Reshaping a nanobody against a peptidylprolyl isomerase

Our target is a peptidylprolyl isomerase from Cafeteria roenbergensis: MREALQAAADGGARGARSEELASATEFDTGAAFSVNTTFKPKRCSGQLASPGHRVRIHYVGKFVHDSKVFASSFHTGSVPYRMVLGDPSELEAWNVGIEGMCPNERRSIVSPWNMAYGAKGNAKVGVPPKADVKFFIELVSVSERPAPGFSHLAKSRSEDL

Our starting nanobody, numbered sequentially rather than by an antibody scheme, is: QVQLQESGGGLVQAGGSLRLSCAVSGSTLGIYATDWYRQAPGKQRELVASLLRDGKTNYADSVKGRFTITRDNAKNTVYLQMNSLKPEDTAVYYCHAAAAIGPLGREEIHYWGQGTQVTVSS

In silico complex, binder last:
Amino acid sequence: MREALQAAADGGARGARSEELASATEFDTGAAFSVNTTFKPKRCSGQLASPGHRVRIHYVGKFVHDSKVFASSFHTGSVPYRMVLGDPSELEAWNVGIEGMCPNERRSIVSPWNMAYGAKGNAKVGVPPKADVKFFIELVSVSERPAPGFSHLAKSRSEDL
Amino acid sequence: QVQLQESGGGLVQAGGSLRLSCAVSGSTLGIYATDWYRQAPGKQRELVASLLRDGKTNYADSVKGRFTITRDNAKNTVYLQMNSLKPEDTAVYYCHAAAAIGPLGREEIHYWGQGTQVTVSS
């Protein structure tokens, strides 16, 4: 556990770190959308991943059917991906599966195609039509405040309106 | 950190052959679309050959049937085999690699080599 976290914390673009993130417990194929925590730090410090907040994440994406890697933040300069959680332009599987993550938490997300790349797929990232996918996600950080222009996503959970 | 280094350029007689190599360091070649471009003096850089992650290839009409792009994932290297060379193939040849940033491919990261000179004498 600590060695894998240390490799990730080093911030280097190492194949061992990519393999370590992707080696989390496998879930059975054929299941509907599912999310499983594969690592959680003993102390959850800082802002949790919440709608409207900017998150920085590392990820590895694999096809369910053959486990081939199609995407990895470790192979594009080891720069964490930045997104606003809950933004409808992002993958639904990620918006659902990342919510509530603690900084440094890791999850695996198994997603049917209709919550991922859909019937069309995505040629830019090499995903064919109707591909079920699995993501391994590590949350690097969460912004303290909602991103500019996205405050309504954080407020949309209020029942007092 | 990701670097592309071309080699194999040089002077060759018309009708001859040459093989360019592009060694990739600091990352794994298999997630990149890889390309060869060329730029002759006084001309715009033009795409010569493309190799997509799934193995599909595309070629400029001017080189179709004469040039072949391949990759060797074990050596982390992309090749351009150039046959039946003509004086108009004279140019600096550049290796280029691109990968999607993020899960949707809305942003890309691009890497370029420094280029290798190919000169075809008549």

Every structure and binding outcome here is a computational prediction, and none has been measured.

We begin with T to V at position 28, P to L at 103 and R to N at 106, and affinity will probably stay put. The leucine reaches the target's Y59 and F135, but the asparagine gives up arginine's salt bridge to E90 and hydrogen bonds to Y81 and S89. Gains and losses may cancel, and the starting design remains our incumbent.

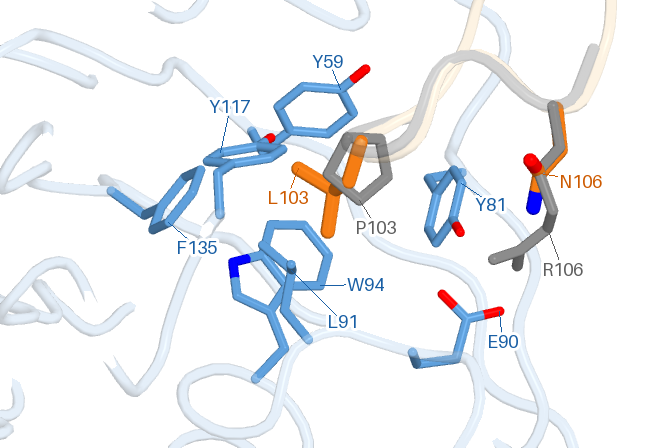
P to L at 103 and R to N at 106, old side chains gray and new orange, with target Y59, Y81, E90 and F135 in blue. Each close-up shows one of several predicted models, with close polar atoms joined by dashes; only those that persist from model to model count as bonds in the text.

Now change Y to F at position 32 and L to Y at 104. The predicted hold is tighter. Phenylalanine drops a hydrogen bond to the target's H75 backbone, while the new tyrosine keeps contact with E90 and L91 and adds Y117. As the nanobody resettles, its G105 backbone bonds to target K124. Extra aromatic packing is a plausible cause, though neither substitution is tested alone. We carry both forward.

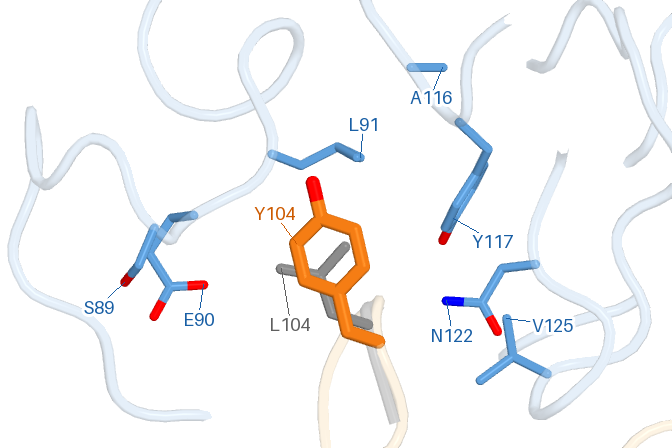
L to Y at 104, with target E90, L91, Y117 and N122.

Binding after L to T at position 29 and G to N at 30 is predicted to be about the same. Threonine settles against target V69, F70 and A71 and hydrogen-bonds to H75, while asparagine bonds to the S72 backbone. But the nanobody moves, separating its P103 from target L91 and its Y104 from Y117. CDR1 may be gaining at CDR3's expense, and the incumbent stays.

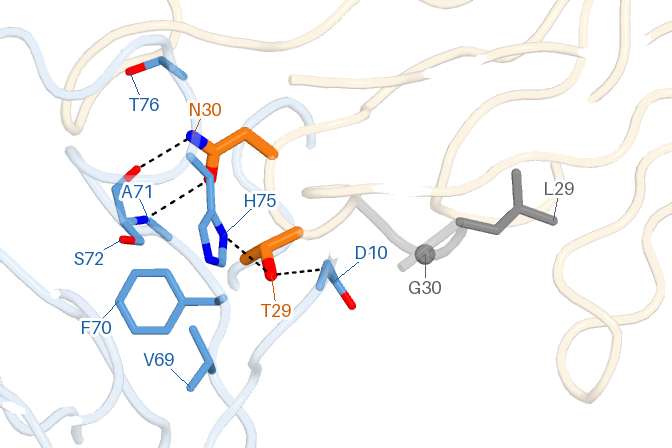
L to T at 29 and G to N at 30 near target F70, S72 and H75, with the old binder laid onto the new pose.

With D to P at position 54 and G to R at 102, affinity will probably fall sharply. The model cannot place this candidate reliably, so we have no new contacts to read. In the incumbent, which we keep, the G102 backbone bonds to target Y59, and there may be no room for arginine.

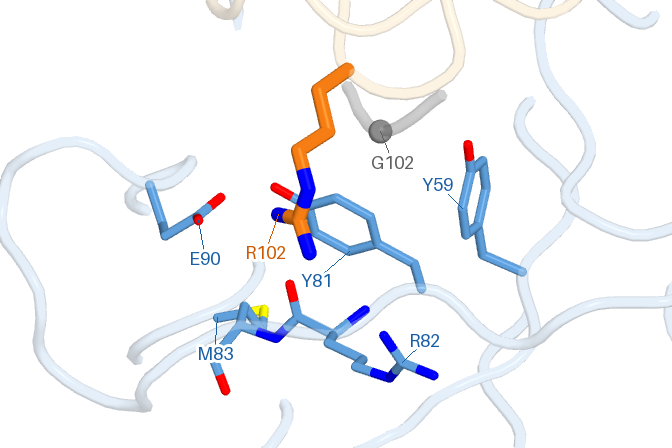
G to R at 102, laid onto the earlier pose near target Y59 and Y81.

Next, change A to S at position 33, A to P at 100 and Y to L at 104. The expected hold is hardly tighter or looser. Position 33 still makes no lasting contact, and proline rests on target V125. Leucine trades tyrosine's packing for a backbone bond to target N122, while the binder's F32 and I109 meet target H75 and T76, perhaps compensating. We adopt none of these.

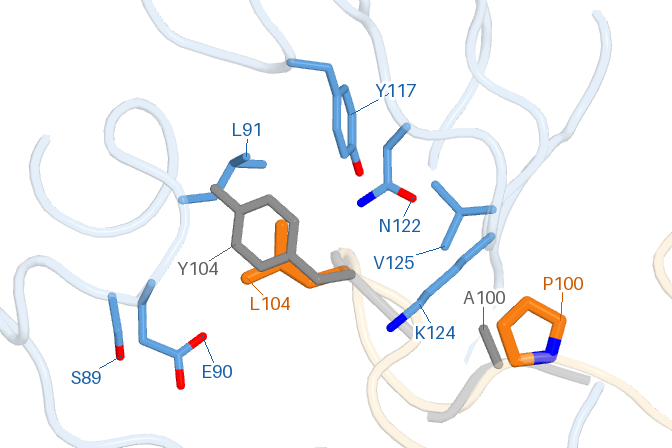
Y to L at 104 and A to P at 100, with target L91, Y117, N122 and V125.

Binding after Y to R at both positions 104 and 111 is predicted to be far weaker. R104 finds hydrogen bonds to target S89 and N122 but loses the ring's contacts with E90 and Y117. Position 111 had little contact to lose. I suspect a charge suits this partly hydrophobic patch poorly, though either arginine could contribute. The incumbent stands.

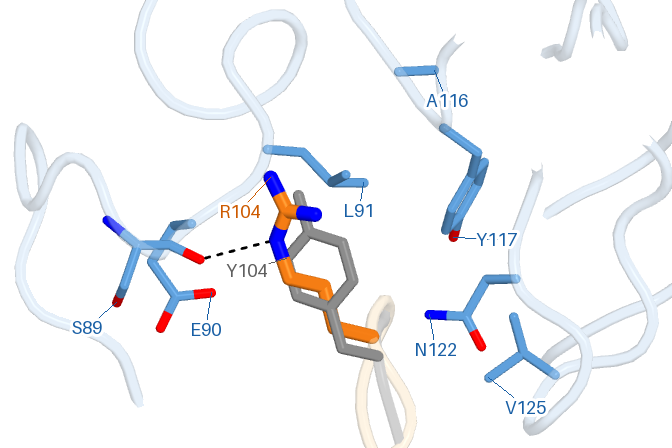
Y to R at 104, with target S89, E90, L91 and Y117.

Now take L to T at position 29, G to N at 30 and P to A at 103. The modelled hold is tighter. T29 and N30 again bond to target H75 and S72. We have seen that pair make little difference by itself, so alanine is what tips the balance in this setting. It touches target L91 and W94 and keeps its backbone bond to Y117, and the binder's Y104 stays against Y117 too. The smaller, more flexible residue may let both loops seat together. This becomes the incumbent.

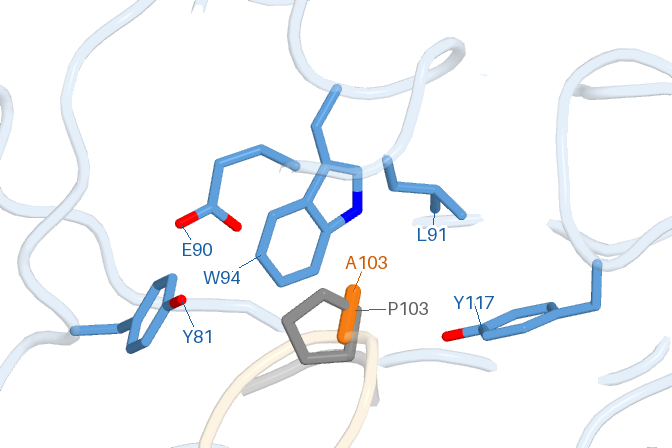
P to A at 103, with target Y81, L91, W94 and Y117.

In the event of T to V at position 29 and N to G at 30, affinity will probably decrease. Valine has threonine's shape without its hydroxyl, and glycine has no amide side chain. The bonds to target H75 and S72 vanish along with the surrounding packing, suggesting that these polar groups anchor CDR1. We keep T29 and N30.

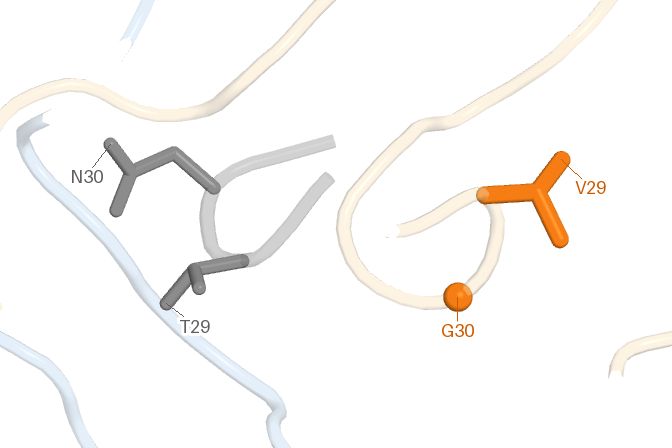
T to V at 29 and N to G at 30, with the old binder laid onto the new pose and no target residue near enough to draw.

Binding after R to H at position 53, G to T at 105 and E to Y at 108 is computed to be much weaker. No dependable structure emerges to say why. The incumbent, which stays, uses all three positions to grip target K124, through hydrogen bonds from R53 and G105 and a salt bridge from E108. That grip may be lost.

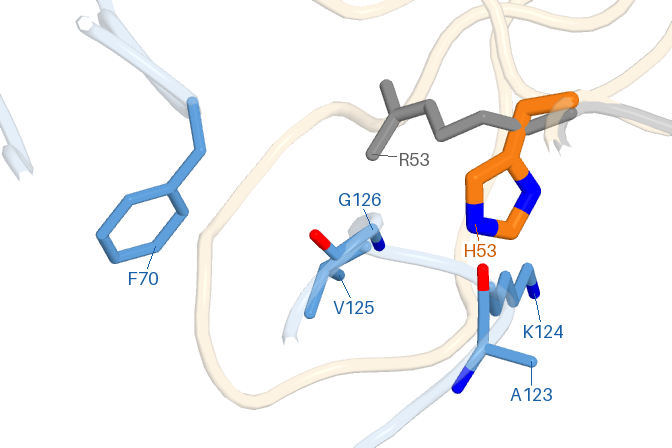
R to H at 53, laid onto the earlier pose near target K124, V125 and G126.

With A to S at position 99 and R to H at 106, affinity will probably hold roughly steady. Position 99 was only grazing target T76. Histidine abandons arginine's hydrogen bonds to target S89, so these seem dispensable. The incumbent is unchanged.

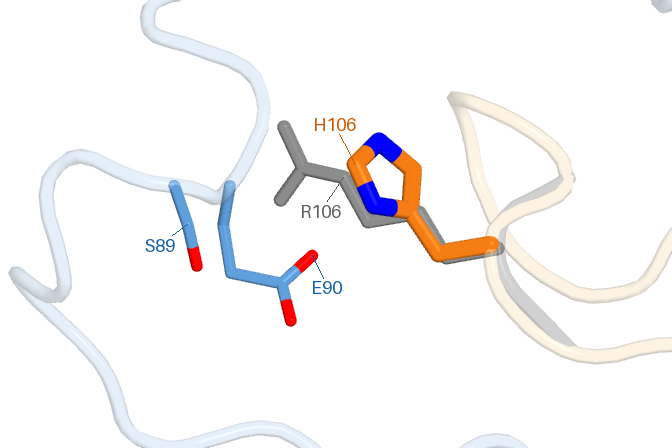
R to H at 106, with target S89 and E90.

Change R to Q at position 53, G to L at 102 and R to Q at 106, and the predicted hold is far looser. There is no trustworthy pose to inspect. Since position 106 has tolerated substitution, suspicion falls on added bulk at 102, or on losing R53's reach to the target backbone at K124 and V125. We keep the incumbent.

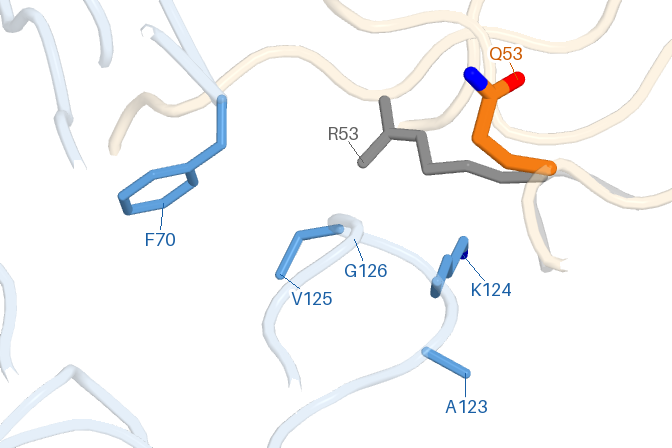
R to Q at 53, laid onto the earlier pose beside target K124, V125 and G126.

Binding after N to S at position 30, Y to V at 104 and G to W at 105 is expected to be much weaker. Serine loses the bond to target S72, and valine retains only L91. Tryptophan spreads across target F70, Y117, N122, V125 and V127, but that packing either fails to repay the losses or strains the loop. We set this candidate aside.

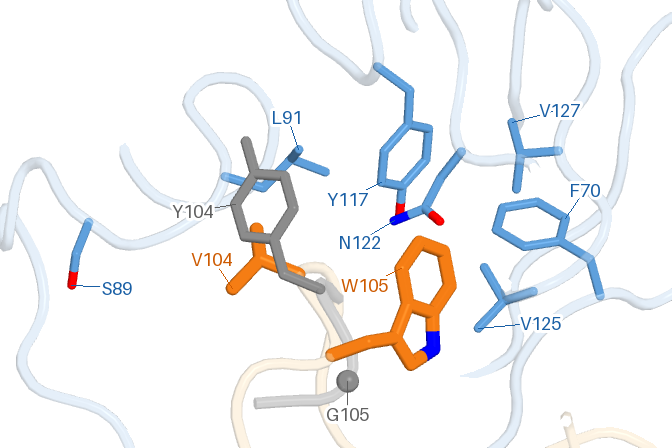
Y to V at 104 and G to W at 105, with target F70, L91, Y117 and V125.

Given R to L at position 53, A to P at 103 and I to H at 109, affinity will probably drop steeply. Leucine cannot make arginine's bonds to target K124 and V125, and histidine only brushes T76. Proline leaves target L91 for Y59 and Y81. In the altered pose the binder's Y104 gains hydrogen bonds, but T29 and N30 lose theirs. Several anchors seem to slip together, and the incumbent stays.

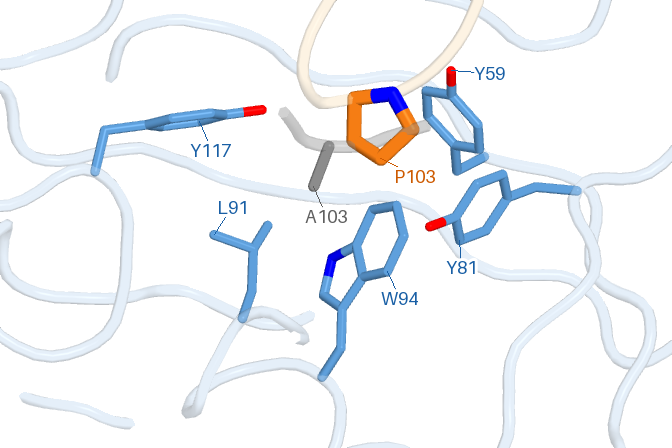
A to P at 103, with target Y59, Y81, L91 and W94.

Now change S to Q at position 27, I to V at 101 and G to E at 102. The computed hold is far looser, and no reliable placement explains it. The incumbent, which we retain, rests S27 on target H75 and I101 on T76 and Y81. Those contacts may suffer, but notice that G102 has again acquired a side chain.

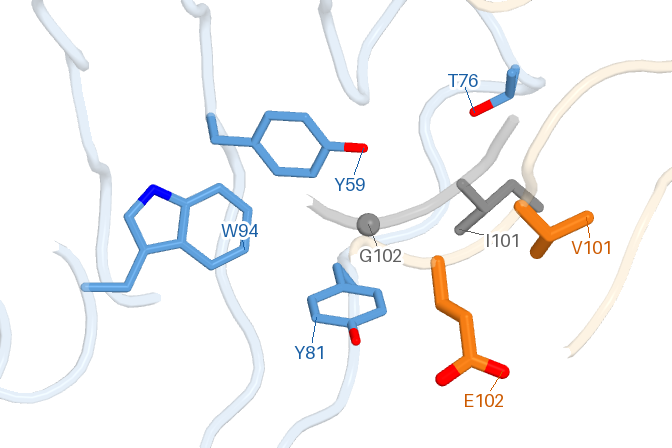
G to E at 102 and I to V at 101, laid onto the earlier pose near target Y59, T76 and Y81.

Binding after I to G at position 101, G to L at 105 and I to L at 109 is predicted to be far weaker. The pose is too uncertain to interpret. Plausibly, glycine removes the packing against target T76 and Y81, while leucine at 105 crowds the approach to target K124. None is carried forward.

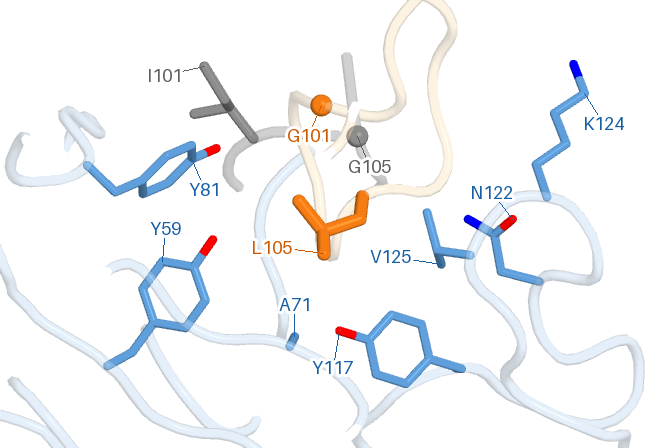
G to L at 105 and I to G at 101, with target Y81, Y117 and K124.

With T to L at position 29 and A to P at both 100 and 103, affinity will probably decrease greatly. P100 engages target H75 and V125, but the nanobody shifts. Its L29 lacks threonine's contacts, its N30 leaves target S72 and T76, and its P103 trades target L91 for Y81. Losing the CDR1 anchors while stiffening CDR3 may account for this. The incumbent remains.

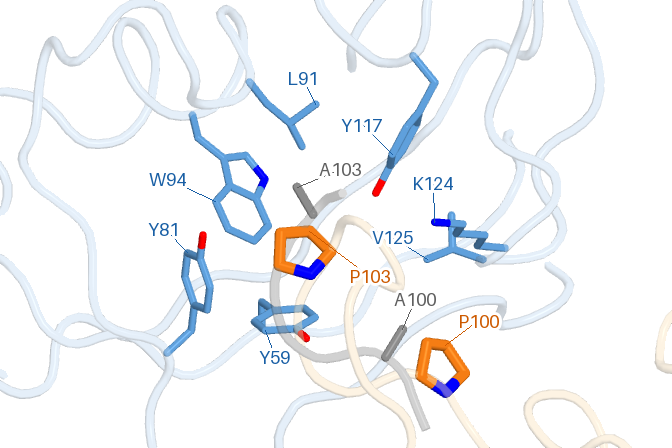
A to P at 100 and 103, with target Y81, L91, W94 and V125.

Our best design, then, carries L to T at position 29, G to N at 30, Y to F at 32, P to A at 103 and L to Y at 104. It has a confidently modelled interface and is predicted to bind far better than the start: QVQLQESGGGLVQAGGSLRLSCAVSGSTTNIFATDWYRQAPGKQRELVASLLRDGKTNYADSVKGRFTITRDNAKNTVYLQMNSLKPEDTAVYYCHAAAAIGAYGREEIHYWGQGTQVTVSS

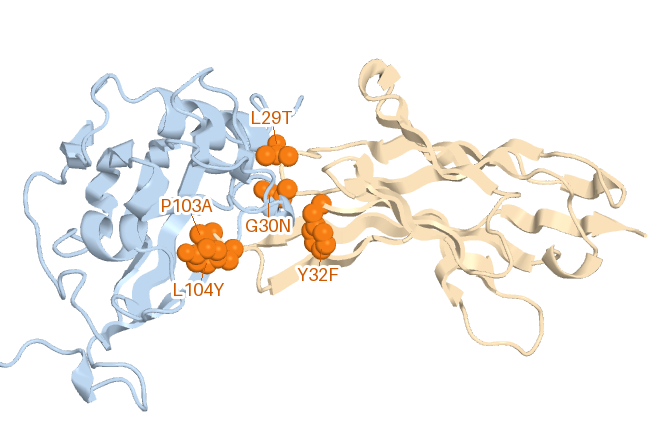
The whole final complex, target pale blue and binder pale orange, with side chains that differ from the start as orange spheres.

So what does this target want? In CDR1, the predictions favor compact hydrogen-bonding side chains, T29 and N30, facing target H75 and S72. They favor pairing these with a small alanine at 103 against target L91 and W94, and an aromatic tyrosine at 104 against E90, L91 and Y117. They also favor keeping the binder's long R53 and acidic E108 around target K124, and its hydrophobic I101 and I109 on target T76. Position 106 appears forgiving.

The predictions argue against replacing the binder's glycines at 102 and 105, shortening R53, stripping the polar groups from 29 and 30, or restoring proline at 103. Because the substitutions come in groups, most of these preferences are inferences from recurring patterns.